# Side-chain replacements in a nanobody against a DUF1284 protein

The target was a DUF1284 domain-containing protein from Rhodobacterales.

Target sequence: MTVRLRPHHVLCSLGFEGKGYDSAFIANMANIVFGQLMAPGGEKAQVHITLEADSFCAPCPHRIGLGCASQHDIARLDAAHAQALNLRAGDTLSWGECVERVRARITPDDLDDICVGCQWLPLGMCKTAVAGLLAQT

Starting nanobody, numbered sequentially along the chain: EVQLQASGGGLVQAGGSLRLSCAASRSFSGFVGMGWYRQAPGKQRELVASIFSNGRTVYPDSVKGRFAISRDNAENTVYLQMNSLKPEDTAVYYCNTRLRSGQAFWGQGTQVTVSS

This is the structural model for those sequences.
Amino acid sequence: MTVRLRPHHVLCSLGFEGKGYDSAFIANMANIVFGQLMAPGGEKAQVHITLEADSFCAPCPHRIGLGCASQHDIARLDAAHAQALNLRAGDTLSWGECVERVRARITPDDLDDICVGCQWLPLGMCKTAVAGLLAQT
Amino acid sequence: EVQLQASGGGLVQAGGSLRLSCAASRSFSGFVGMGWYRQAPGKQRELVASIFSNGRTVYPDSVKGRFAISRDNAENTVYLQMNSLKPEDTAVYYCNTRLRSGQAFWGQGTQVTVSS
């Protein structure tokens, strides 16, 4: 199965704890993250990197056509995440490779630079997820 | 380690009801969310209900209004009440929980079959 993700949604998937814009968004994220990516065999799921609205954005209340209402802020997050994880729009890779790039390239402290302006960063969910991933080695 | 046991499946006529239970083998803390997923032969696994640690519940449109998830915090047990069942609800139903540590537990599935 193939999931379309914006670059910053790779880390957001690891840190997802049921926070989101509304019930439809949260249900969609839970289905993709908990039911597919983090389920048994999910490491083999194919991820297509996009700079347009992705699989998470389908029910997003901020969606405007192929983008989101906060496209400028989202584009900045995408660029920082893409650089940090060496991702390009149009890339296709497994979810397992996405996770390995996070493990190989990202520390919890790096998120202060990569996730500037993210409304969820102060909650610490993504930093905790990255720290947990690094501890597995 | 924590194991989840799903039960309560079976054969039911269309329009009927079933209640699924998902019990943990031992207590655990730090959960982010618990949920029910289903998978019919040849189809992707899909969410049918989730309940998060703050008590919020979410459902896809296909079951909203017919299914209700609830949780017994003292027993780390989650339930799925399924009403007005349809043949398209036929699937193996799985429960899971995800902890803040990133660890996830999945139950063995229970078969639900809805005859027309």
């Amino acid at each position: 199965m193939t999931v379309r993700l914006r670059p910053h949604h790779v880390l957001c998937s690891l840190g997802f704890e049921g926070k989101g814009y509304d019930s439809a968004f949260i249900a969609n994220m839970a289905n993709i993250v908990f039911g597919q990516l983090m389920a048994p065999g999910g490491e083999k799921a194919q991820v297509h990197i996009t700079l347009e609205a992705d699989s998470f954005c389908a029910p997003c209340p901020h969606r405007i056509g192929l983008g989101c209402a906060s496209q400028h802020d989202i584009a900045r997050l995408d660029a920082a995440h893409a650089q940090a994880l060496n991702l390009r729009a149009g890339d296709t890779l497994s979810w397992g490779e996405c996770v390995e790039r996070v493990r190989a390239r990202i520390t919890p402290d790096d998120l202060d630079d990569i996730c500037v302006g993210c409304q969820w960063l102060p909650l610490g969910m993504c930093k905790t997820a990255v720290a947990g991933l690094l501890a597995q080695t | 380690e924590v194991q989840l046991q799903a039960s309560g499946g079976g054969l039911v006529q269309a329009g009927g009801s079933l209640r699924l239970s998902c019990a943990a083998s031992r207590s655990f803390s730090g959960f982010v969310g618990m949920g029910w997923y289903r998978q019919a032969p040849g189809k992707q696994r899909e969410l049918v209900a989730s309940i998060f640690s703050n008590g919020r519940t979410v459902y896809p449109d296909s079951v909203k209004g017919r299914f209700a998830i609830s949780r017994d915090n003292a027993e780390n047990t989650v339930y799925l009440q399924m009403n007005s069942l349809k043949p398209e609800d036929t699937a193996v139903y799985y429960c899971n929980t995800r902890l803040r540590s990133g660890q996830a537990f999945w139950g063995q599935g229970t078969q639900v079959t809805v005859s027309s």

All structures and outcomes reported here were predicted by a model, and none was measured.

## 1. F52→M/N96→S

In short, F52→M/N96→S was predicted to bind less well than the starting design. In the binder's CDR2, F52 had rested against the target's F16–E17–G18 loop and helical residues I26 and F34, whereas N96 in CDR3 had only grazed F34. The mutant could not be placed reliably. Losing the broad aromatic face was the likelier cause, although neither replacement was isolated.

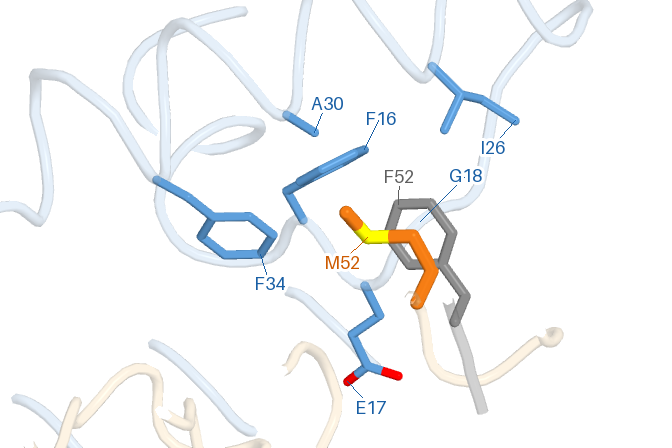
F52→M beside target F16, E17, G18, I26 and F34, with the old side chain gray, the new one orange and target residues blue. The close-ups each come from a single predicted structure, whose polar contacts are dashed; only those that persist from model to model count as bonds in the text.

## 2. F52→G/R56→L/Y59→F/R98→G

Following F52→G/R56→L/Y59→F/R98→G, predicted affinity decreased relative to the current lead, still the starting design. Binder R56 had lain against target I26, Y59 had skimmed A27, and R98 had touched F34 while hydrogen-bonding to the L14 backbone. The two glycines removed interface side chains outright, which plausibly explained the uncertain binding arrangement.

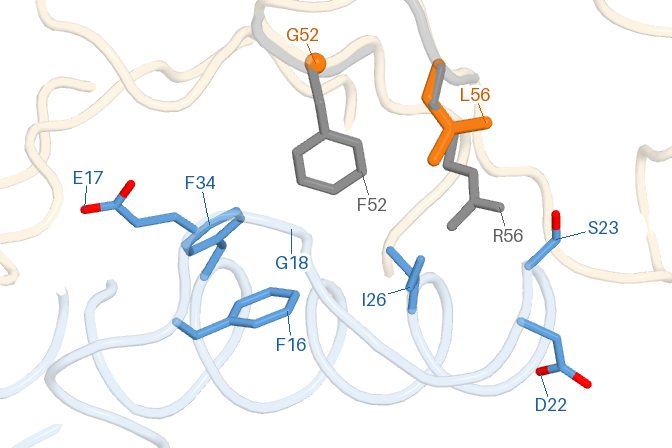
F52→G/R56→L, overlaid on the earlier pose, near target F16, E17, I26 and F34.

## 3. F52→Y/R100→K

The expected effect of F52→Y/R100→K was weaker binding. Both replacements were conservative, yet no dependable pose emerged. Tyrosine added a hydroxyl to a closely surrounded ring, and lysine lacked the guanidinium group with which R100 in CDR3 had formed a salt bridge to target E17. Either could have been responsible.

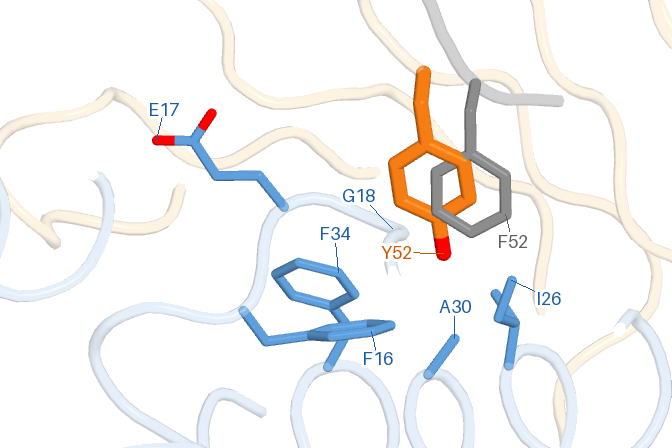
F52→Y among target F16, E17, G18, I26 and F34.

## 4. R56→N/V58→T

For R56→N/V58→T, the model expected binding to fall. These CDR2 residues had covered one target helix, R56 meeting I26 and V58 meeting S23, I26 and A27. Asparagine shortened one side chain and threonine exchanged a methyl for a hydroxyl, perhaps leaving too little nonpolar surface against the helix. The mutant's position remained unresolved.

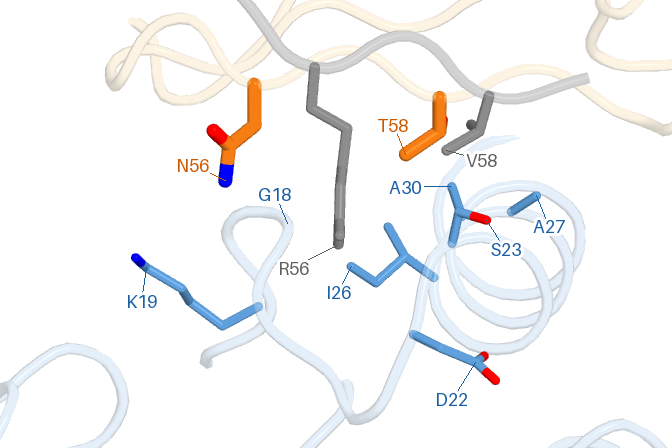
R56→N/V58→T near target S23, I26 and A27.

## 5. Q103→R

Modelled binding after Q103→R remained comparable. The CDR3 glutamine had no persistent partner, and arginine only brushed target Q136, so this peripheral position appeared to tolerate a charge without benefiting. The current lead was retained.

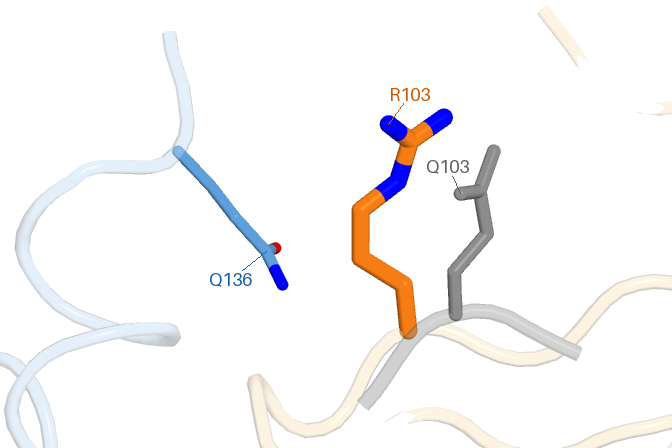
Q103→R beside target Q136.

## 6. F52→T

In brief, F52→T was predicted to bind far worse, and it gave no trustworthy pose. This single replacement showed that the binder's phenylalanine mattered in its own right. A short, polar threonine presumably could not span the space between the target's F16–G18 loop, I26 and F34.

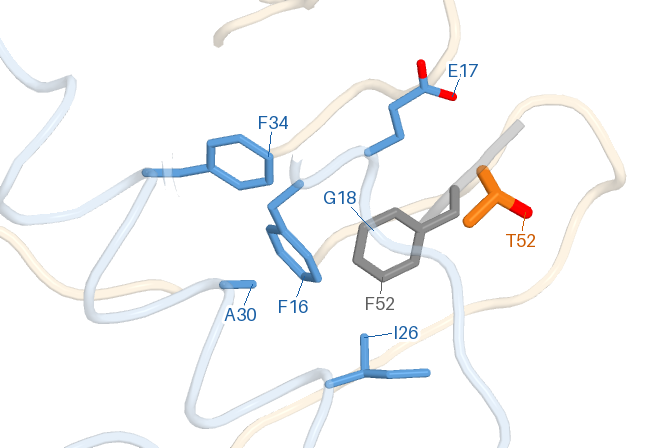
F52→T with target F16, E17, G18, I26 and F34.

## 7. F52→L/Y59→D/R98→L/R100→S

Following F52→L/Y59→D/R98→L/R100→S, computed affinity decreased sharply against the current lead. Leucine kept binder position 52 hydrophobic but lacked the ring, and aspartate put a charge near target A27. Gone too were the arginines that had bonded to the target's L14 backbone and E17. With the complex poorly defined, the loss could not be apportioned.

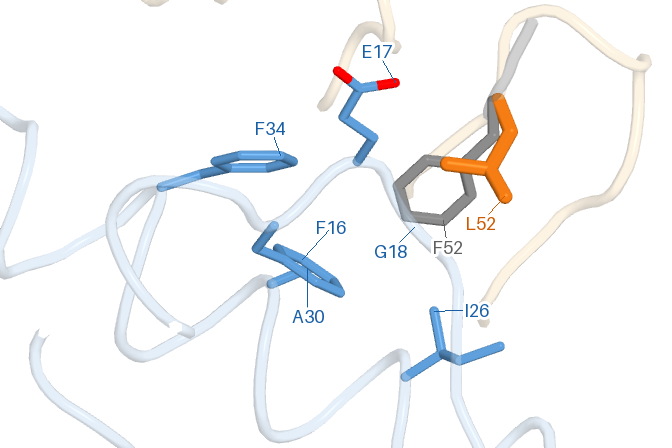
F52→L, superimposed on the earlier pose, beside target F16, E17, I26 and F34.

## 8. V32→M

The predicted effect of V32→M was that binding became weaker. V32 in the binder's CDR1 had sat against target E17, the salt-bridge partner of R100. The longer methionine may have crowded this spot, although no pose was firm enough to confirm that.

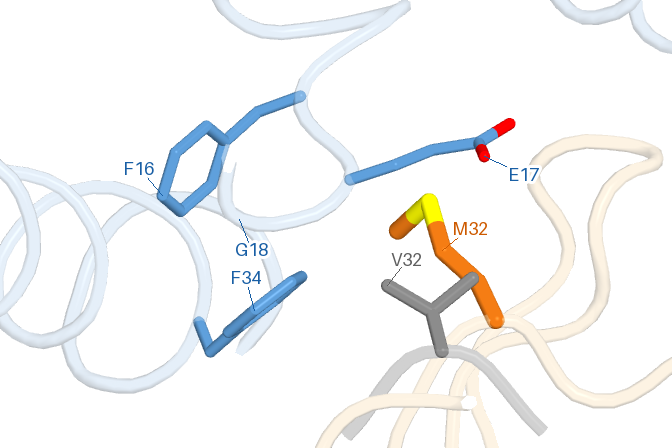
V32→M near target F16, E17 and G18.

## 9. F52→W/R100→F

For F52→W/R100→F, the model expected binding to fall steeply and settled on no clear arrangement. Tryptophan may have been too bulky for the site between the target's loop and helices, while phenylalanine could not pair with the charge of target E17. Aromatic character at binder position 52 was not enough in this combination.

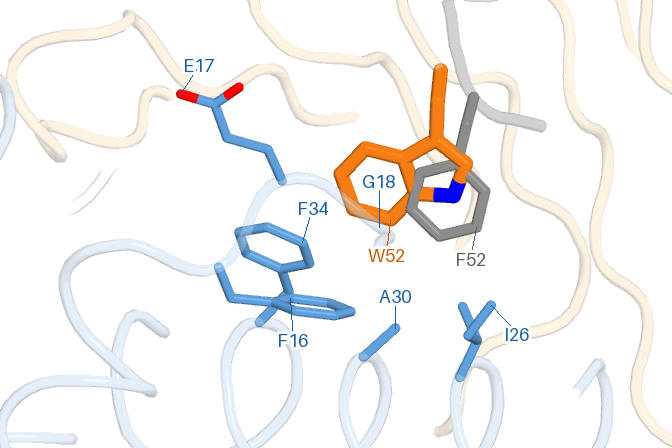
F52→W amid target F16, E17, G18, I26 and F34.

## 10. Y59→V/R98→V

Predicted binding after Y59→V/R98→V improved, and this mutant became the current lead. Binder position 59 made only glancing contact with target A27 before and after. V98 gave up the hydrogen bond to the target's L14 backbone but stayed against F34. An uncharged side chain may have suited that hydrophobic neighbourhood better, though the two replacements were not tested separately.

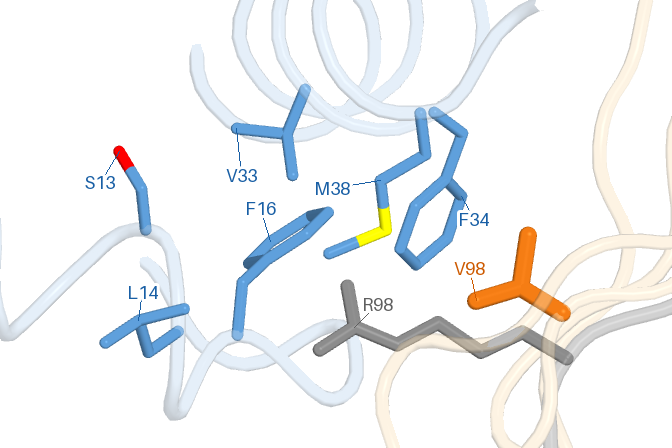
R98→V near target L14, F34 and M38.

## 11. V32→E/S50→K

Put briefly, V32→E/S50→K was expected to bind much worse than the current lead. Glutamate introduced a like charge beside target E17, and lysine placed a long, charged chain where the binder's small S50 had just reached target A30. Repulsion and crowding were both plausible, but the model offered no reliable geometry to distinguish them.

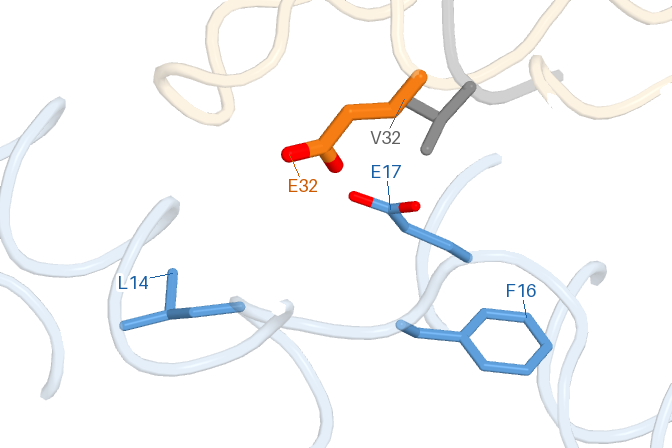
V32→E beside target L14, F16 and E17.

## 12. G102→V

Following G102→V, predicted affinity increased over the current lead. The CDR3 glycine had scarcely reached target M38, whereas valine settled against A129 in the target's C-terminal helix, and binder V98 gained contact with M38. A compact hydrophobic side chain apparently filled unused space. The replacement was carried forward.

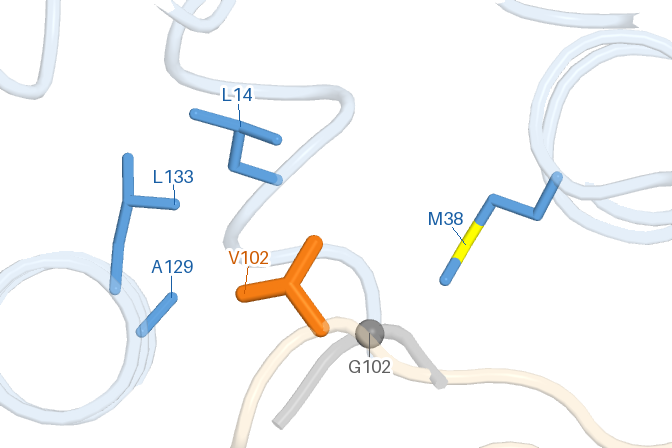
G102→V among target L14, M38, A129 and L133.

## 13. S50→N/V59→Y

The modelled effect of S50→N/V59→Y was stronger binding, and both replacements were kept. Where serine had grazed target A30, the longer asparagine reached F34, and binder R100 gained packing against target E17. The restored Y59 remained marginal at A27, so the contacts pointed to N50 without proving its role.

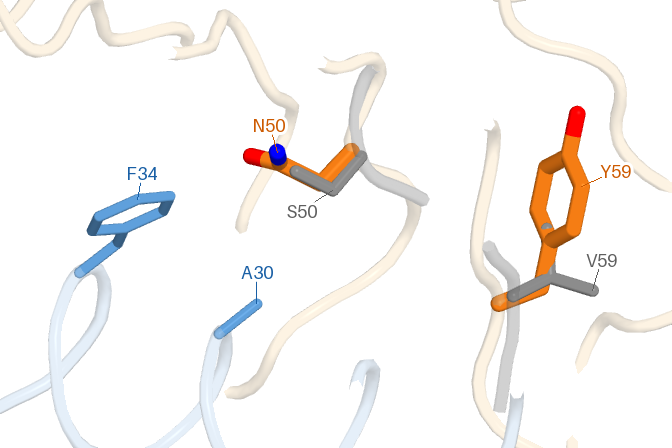
S50→N/V59→Y, shown with target A30 and F34.

## 14. F52→E/Y59→F/R100→L/A104→M

For F52→E/Y59→F/R100→L/A104→M, the model expected binding to fall heavily. Glutamate put a charge into a largely hydrophobic site bordering target E17. Leucine removed R100, which had both paired with E17 and touched target T128, and methionine added bulk where binder A104 already met target M38. No credible pose remained, and no single cause could be assigned.

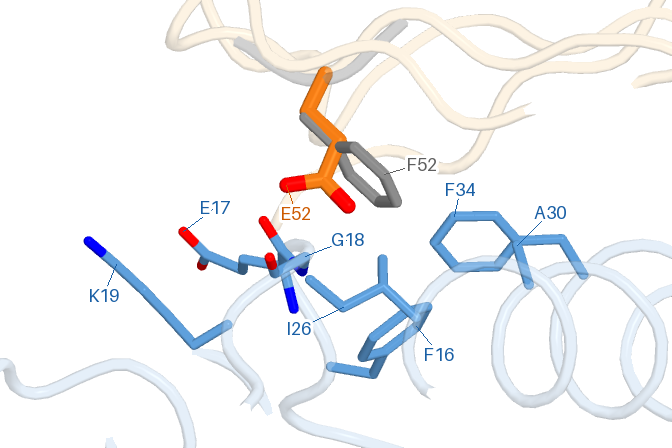
F52→E, laid over the earlier pose, near target F16, E17, I26 and F34.

## 15. N50→S/V98→K

Computed binding after N50→S/V98→K deteriorated. Binder position 50 retreated from target F34 to a faint contact with A30. K98 still lay against F34 and M38, but brought a charge to those nonpolar residues, and binder A104 lost its contact with M38. Either replacement could have contributed, and neither was kept.

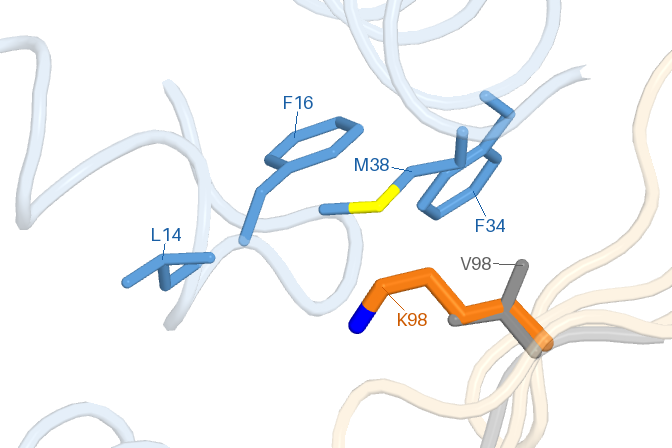
V98→K beside target L14, F34 and M38.

## 16. T57→A/V98→M/S101→D/Q103→R

In short, T57→A/V98→M/S101→D/Q103→R was predicted to bind better, and it became the current lead. Binder M98 kept target F34 and M38 as partners, D101 preserved the backbone hydrogen bond to Q136, and V102 gained contact with L14. Position 57 stayed clear of the target, and R103 only skirted Q136. Flexible, nonpolar methionine may have fitted better, but the contacts changed too little to identify the source of the gain.

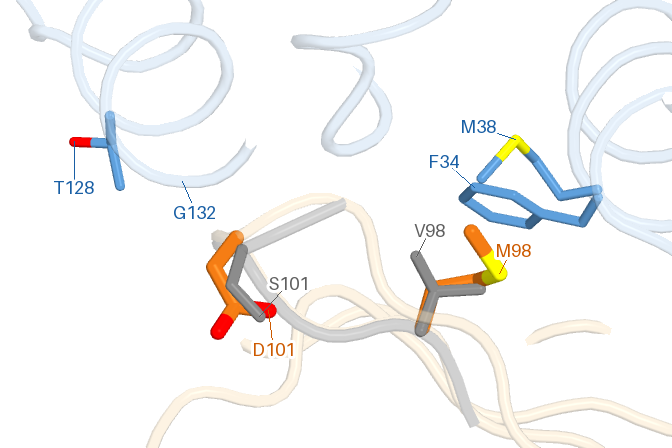
V98→M/S101→D with target F34, M38, T128 and G132.

## 17. Y59→F/D101→P

Following Y59→F/D101→P, predicted affinity decreased, and the current lead was retained. Binder F59 skimmed target A27 as tyrosine had. P101 kept the backbone hydrogen bond to Q136 and added contacts with T128 and G132, but neighbouring V102 lost target L14. Proline's rigidity may have shifted CDR3 unfavourably, though its effect was not isolated.

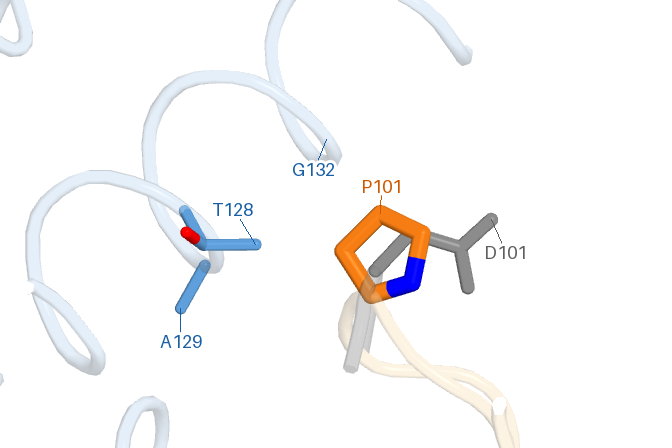
D101→P near target T128, A129 and G132.

## The resulting design and the target's preferences

The best design was mutant 16, which carried S50→N/T57→A/R98→M/S101→D/G102→V/Q103→R relative to the start. It was predicted to bind far better than the starting nanobody, through a confidently modelled interface.

Final sequence: EVQLQASGGGLVQAGGSLRLSCAASRSFSGFVGMGWYRQAPGKQRELVANIFSNGRAVYPDSVKGRFAISRDNAENTVYLQMNSLKPEDTAVYYCNTMLRDVRAFWGQGTQVTVSS

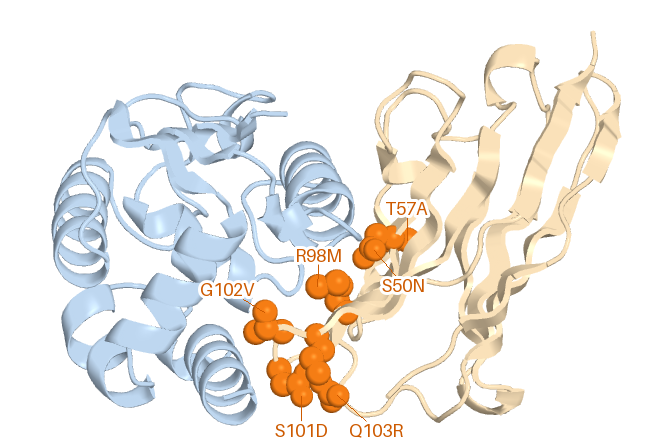
The final complex, with the target pale blue, the binder pale orange and side chains differing from the start as orange spheres.

The predictions favored phenylalanine at binder position 52, between the target's F16–G18 loop, I26 and F34. Every mutant that replaced it fared worse, although only threonine was tested alone. At target E17, they favored a small valine at binder position 32 and, on evidence from combined replacements, a salt-bridging arginine at 100.

Around the target's hydrophobic L14, F34, M38, A129 and L133, the preferred binder residues were valine at 102, the clearest individual gain, and, less certainly, methionine or valine at 98, asparagine at 50 and alanine at 104. Binder R56 and V58 covered target I26, while framework residues Y37, Q44, L47 and W106 supplied further contacts that were never varied. Positions 57, 59 and 103 made little direct contact.

The predictions argued against replacing F52 or R100 and against lengthening V32. More tentatively, they disfavored charge at binder positions 32, 50 and 98, short polar residues at 56 and 58, and proline at 101.